Nanobody design against a jacalin-type lectin domain

The starting design was a 117-residue nanobody that sat across strands and loops of a jacalin-type lectin domain-containing protein from Centaurea solstitialis, using all three CDRs and part of its framework.

Target sequence: MQQHIKVRVPFTAYGIKWDEVGNSEIVQILISYGKSTINSIQFVYAEKYGVRLSKVFGEPSGFNFKPVSFDYPSERLTSVSGKYSSEGCGYPRLTTLTLCTNKRNYGPFGTFEGRTSHDFNYEFGARGFGGFHGSVWNKSICCIGVYFKPVDKLNPVKDEVD

Starting binder: QVQLVESGGGLVQPGGSLRLSCAASRSISSFIYMGWYRQAPGKERESVASHFSSGYTFYADSVKGRFTISRDNAKNTVYLQMNSLKPEDTAVYYCTTLGRSEPRLSWGQGTQVTVSS

All structures were predicted, and every effect came from comparing modelled interfaces rather than from measurement. Numbering is sequential along each chain and follows no antibody scheme.

The binder's framework held the target loop at K48 and Y49, with binder D61 forming a salt bridge to the lysine and a hydrogen bond to the tyrosine. In CDR2, F52 lay against target V27, V51 and Y72, while binder Y56 covered target Y72 and P73. Binder Y33, L98 and L105 gathered over a hydrophobic patch of target V44, V51 and L53, and binder P103 reached target F65.

The first mutant, F58→K in CDR2, was predicted to boost binding greatly. The phenylalanine had rested on target K48 and Y49, whereas the lysine lay along target K48 and hydrogen-bonded to its backbone. A long, charged side chain may suit the exposed backbone of this loop better than a ring does. The mutant became the incumbent, the best design so far and the basis for further replacements.

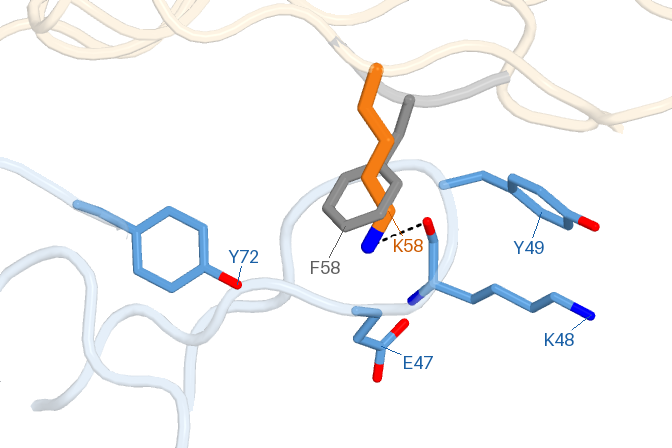
Binder F58→K near target E47, K48 and Y49, with the old side chain gray, the new one orange and target residues blue. Each close-up shows one of several predicted models, with close polar atoms joined by dashes; the discussion ignores those that don't recur across predictions.

F52→W in CDR2 was predicted to be harmless, with no real gain. Both rings contacted target V27, A46, V51 and Y72, suggesting that this hydrophobic site had room for an indole but little more to offer it. Elsewhere, binder S47 gained a hydrogen bond to the target backbone and binder K58 lost one. The incumbent stayed.

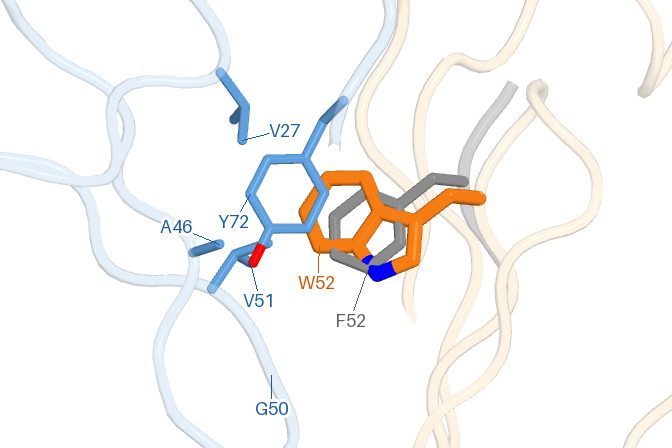
Binder F52→W among target V27, A46, V51 and Y72.

At the same position, F52→V was predicted to be very harmful and was dropped. The mutant could not be placed reliably on the target, so its contacts were unknown. Valine was probably too short to span the surface from target V27 to Y72 that either aromatic ring had covered.

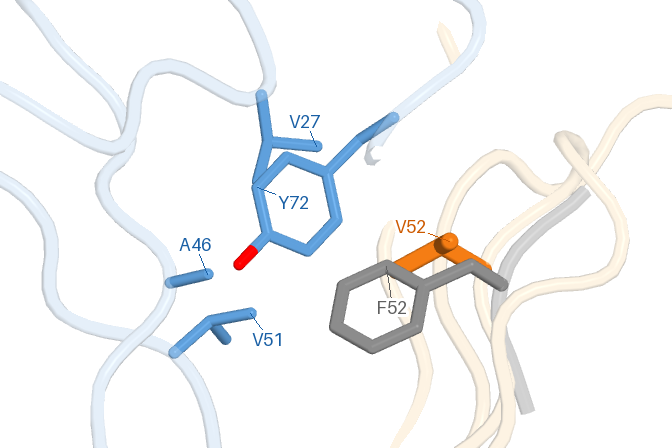
Binder F52→V laid onto the earlier design's pose, with target V27, A46, V51 and Y72.

Predicted binding was about the same after L105→I in CDR3. Leucine had touched target V51 and L53, while isoleucine, which branches closer to the backbone, reached only L53. A hydrophobic side chain of equal size was apparently enough, and the incumbent kept its leucine.

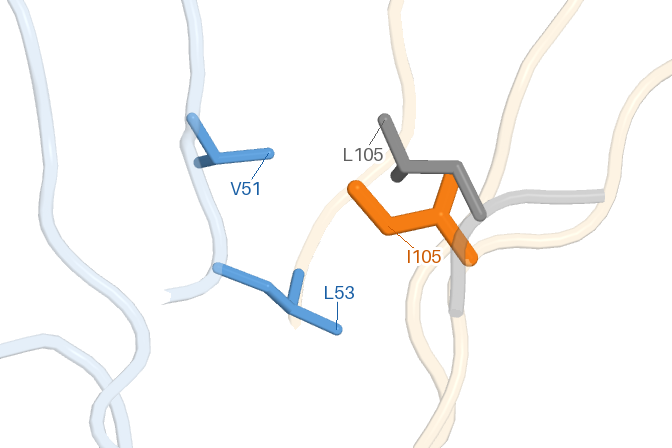
Binder L105→I beside target V51 and L53.

The CDR3 replacement P103→G was predicted to be helpful. In the incumbent, proline only grazed target L30, Q42 and L53, whereas glycine hydrogen-bonded to target Q42 through its own backbone. Removing the proline ring frees an amide and loosens the chain, either of which could have allowed that bond. This mutant became the incumbent.

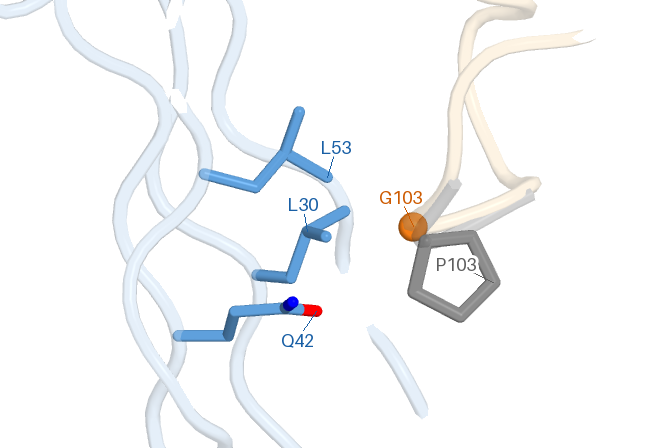
Binder P103→G near target L30, Q42 and L53.

Next door, R104→T was predicted to diminish binding and was not kept. Neither side chain did more than brush target L53, so the cost may have come from a shift in the surrounding loop. The bond from binder G103 to target Q42 disappeared, as did contacts with target P67 and D71. New contacts from binder I32 and G99 apparently did not compensate.

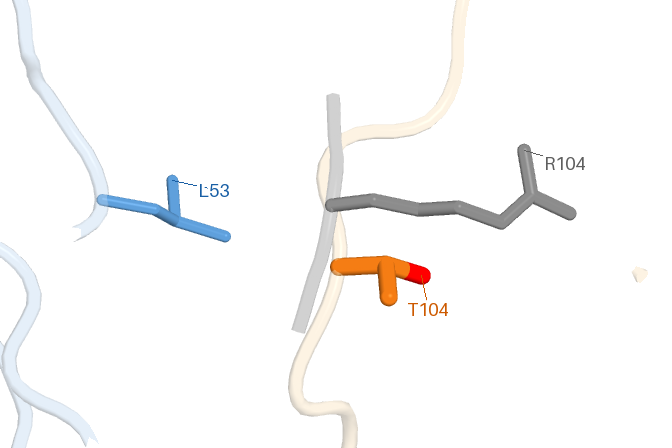
Binder R104→T beside target L53.

Y33→S/F52→Y/L98→Y/G103→Y, spanning all three CDRs, was predicted to diminish binding sharply. Binder S33 kept only a trace of the tyrosine's contact with target V51. Binder Y52 bonded to the backbone of target G50 but let go of target V27 and V51. In CDR3, Y98 spread over more of the target and bonded to its Q28, while binder Y103 traded the backbone bond to target Q42 for packing against target L30, F65 and P67. Losing the original aromatic contacts around target V51 may have outweighed the additions, though no single replacement could be blamed. The incumbent stood.

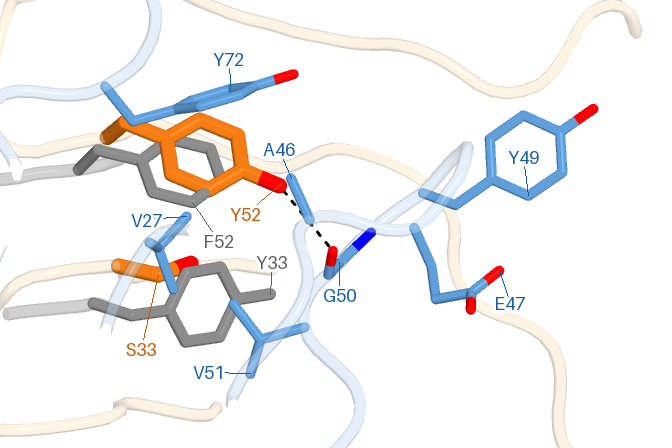
Binder F52→Y and Y33→S with target V27, A46, G50, V51 and Y72.

Y56→F in CDR2 was predicted to be neutral and was not adopted. The ring lay against target Y72 and P73 with or without its hydroxyl, which suggested that the ring supplied the useful contact. Binder S54 lost touch with target D71 at no evident cost.

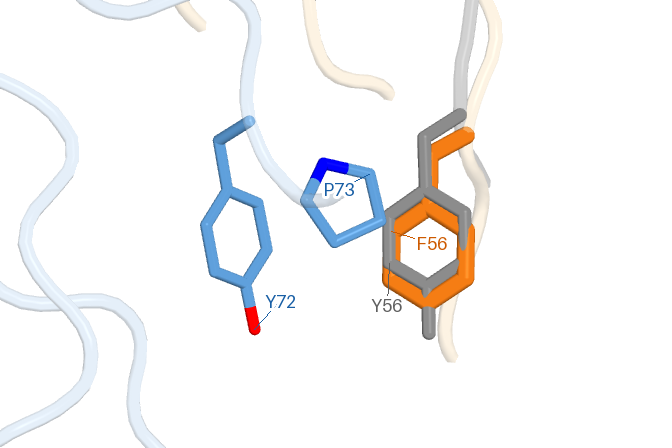
Binder Y56→F against target Y72 and P73.

The combination F52→W/S54→T/Y59→I/G103→R was predicted to boost binding. Binder W52 kept the same hydrophobic partners, and binder T54, like the serine, touched target D71 and bonded to the backbone of target Y72. Binder I59 skimmed target Y49, where tyrosine had made no steady contact. The contacts changed most at binder R103, which kept the backbone bond to target Q42, lay across target L30 and F65, and added side-chain hydrogen bonds to target S32 and Q42.

Arginine's aliphatic stem and polar tip plausibly suited that mixed surface, but its contribution was not isolated. Framework residues Y37 and D61 also gained hydrogen bonds, while binder K58 lost one to the backbone of target E47. All four replacements passed into the new incumbent.

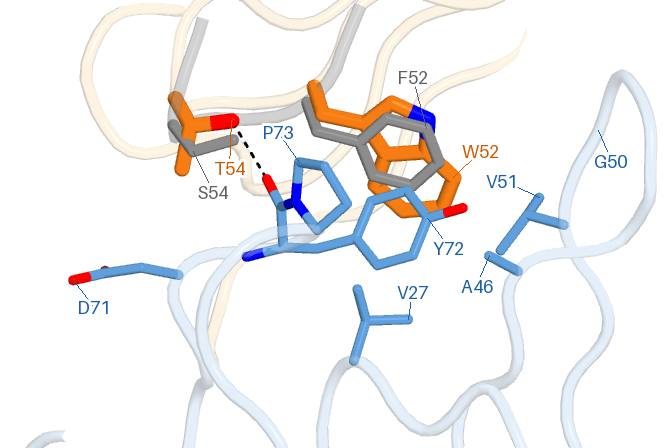
Binder F52→W and S54→T with target V27, A46, V51, D71 and Y72.

A large drop in binding was predicted for Y56→F/L98→F/S101→V/L105→I, and it was set aside. Binder F56 kept its partners, and binder F98 added target V51 to the leucine's contacts. Binder V101 lost the serine's faint touch on target F65 and P67, and binder I105 lost target L53. Hydrogen bonds from binder Y37, S50 and D61 to target V51 and Y49 also vanished. Since the replacements at 56 and 105 had each been harmless in earlier incumbents, suspicion fell on the bulkier residue at 98, the valine at 101, or the combination.

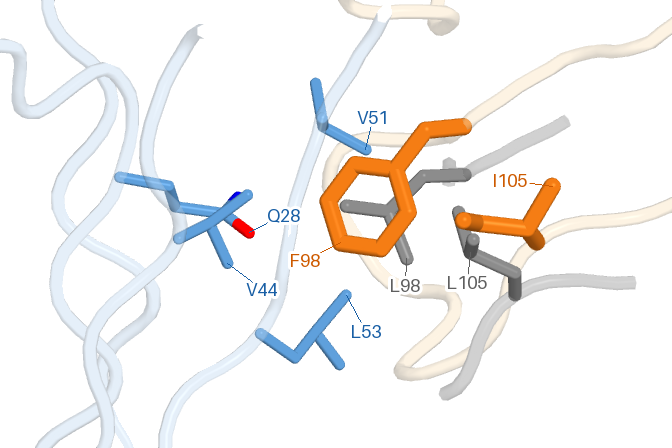
Binder L98→F and L105→I with target Q28, V44, V51 and L53.

K58→N in CDR2 was predicted to be strongly harmful, so the lysine stayed. The local contacts did not explain this: lysine by now only grazed target K48 and Y49, while asparagine bonded to the backbone of the former and rested on the latter. Farther off, binder R103 lost a hydrogen bond to target Q42. With phenylalanine and asparagine both faring much worse than lysine, its charge or reach may have mattered more than any particular bond.

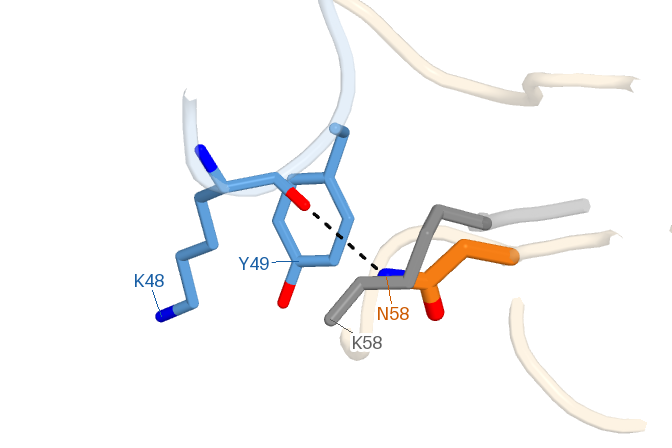
Binder K58→N beside target K48 and Y49.

In CDR3, R104→H was predicted to be harmless but left the incumbent in place. Histidine, like arginine, made only glancing contact with target L53, so a full positive charge seemed unnecessary here.

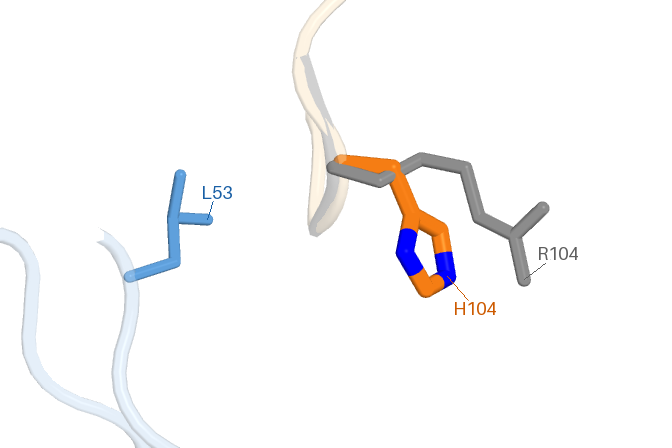
Binder R104→H near target L53.

L105→G was predicted to diminish binding severely and was discarded. Removing this CDR3 side chain ended its packing against target V51 and L53, and binder S47, S50 and D61 each lost an interaction with target Y49. Given that isoleucine alone had been tolerated, hydrophobic bulk here probably helped seat the wider binding face.

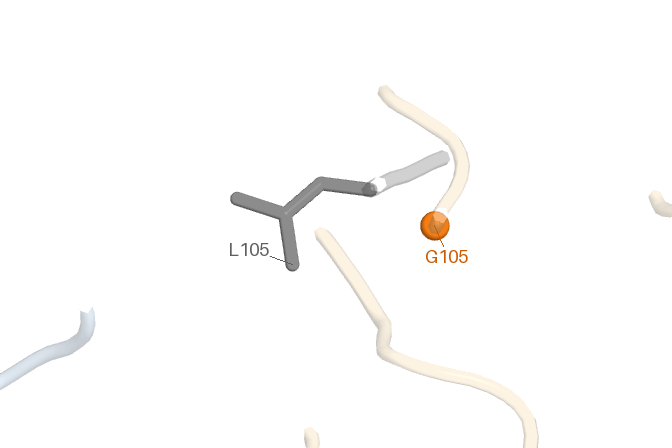
Binder L105→G, with the old binder laid onto the new pose and no target residue close enough to draw.

The CDR2 replacement T54→R made little difference to predicted binding. Arginine formed a salt bridge with target D71 but gave up the threonine's hydrogen bond to the backbone of target Y72. The exchange appeared roughly even, and threonine was retained.

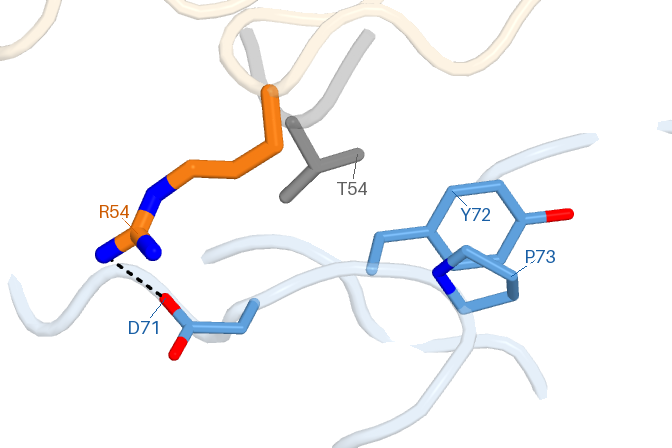
Binder T54→R with target D71, Y72 and P73.

Y33→R in CDR1 was predicted to be highly harmful. Tyrosine had rested on target V51, and with arginine no dependable binding pose emerged. A charged group was probably a poor match for that hydrophobic spot, although there were no new contacts to confirm it. The incumbent was unchanged.

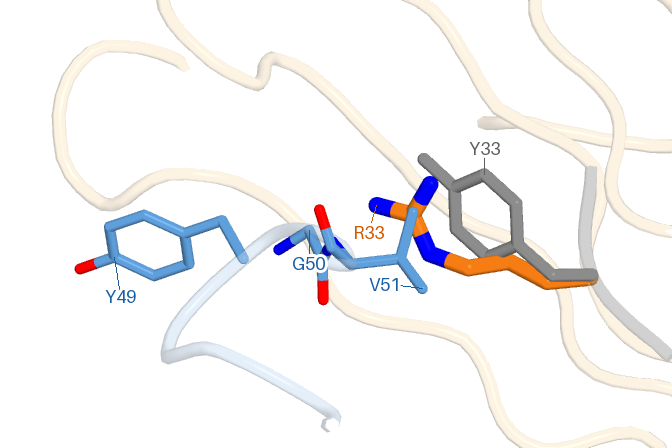
Binder Y33→R laid onto the earlier design's pose, with target Y49, G50 and V51.

With R104→N, binding was predicted to hold about steady, and arginine was kept. Asparagine remained at the fringe of target L53, while neighbouring binder R103 gained packing against target Q42. Of the side chains tried at 104, only threonine had been harmful, perhaps because its branching constrained the loop, though it had also been tested in a different incumbent.

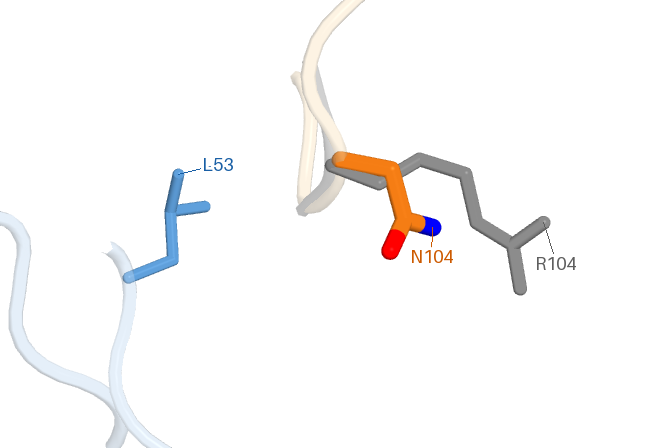
Binder R104→N near target L53.

T54→S/Y56→F/I59→Y/R103→T was predicted to be harmful and was not carried forward. Binder T103 preserved the backbone bond to target Q42 but lost the arginine's side-chain contacts with target L30, S32, Q42 and F65. Binder S54 lost target D71, binder F56 added target D162, and binder Y59 still only skimmed target Y49. The shorter side chain at 103 was a plausible cause, but could not be separated from the other replacements.

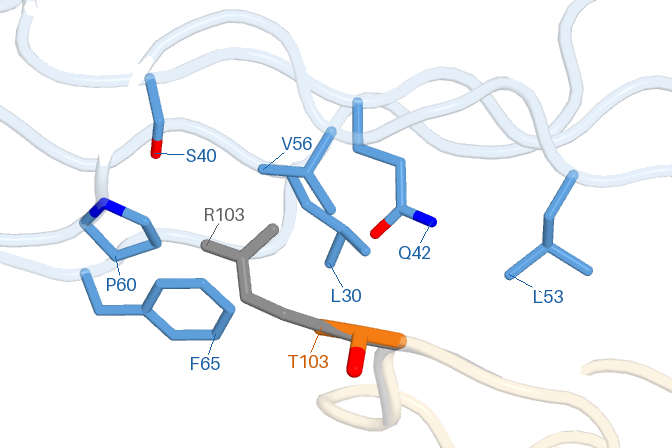
Binder R103→T with target L30, S40, Q42, L53 and F65.

The best design overall carried F52→W/S54→T/F58→K/Y59→I/P103→R. It was predicted to bind far better than the starting design, and its interface was modelled with confidence.

Final binder: QVQLVESGGGLVQPGGSLRLSCAASRSISSFIYMGWYRQAPGKERESVASHWSTGYTKIADSVKGRFTISRDNAKNTVYLQMNSLKPEDTAVYYCTTLGRSERRLSWGQGTQVTVSS

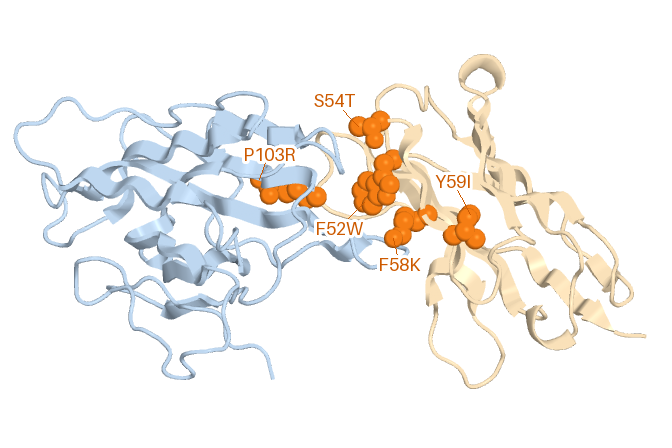
The whole final complex, with the target pale blue, the binder pale orange and side chains that differ from the start as orange spheres.

The predictions favored a binder that covered the hydrophobic surface around target V51 and L53. On the binder, that meant tyrosine at 33, phenylalanine or tryptophan at 52, leucine at 98, and leucine or isoleucine at 105. They strongly favored lysine at binder 58, beside the target's K48 and Y49, where the unvaried binder residues S47, S50 and D61 supplied polar contacts. At binder 103 they favored a backbone able to bond to target Q42, and the best combination had an arginine there that also reached target L30, S32 and F65. Binder 54 accepted threonine or arginine, 56 tyrosine or phenylalanine, and 104 arginine, histidine or asparagine.

The predictions went against small side chains at binder 52 or 105, arginine at 33, phenylalanine or asparagine at 58, proline at 103 and threonine at 104. Serine at 33 and aromatic rings at 98 appeared only in combinations predicted to be very harmful, so the case against them was less certain.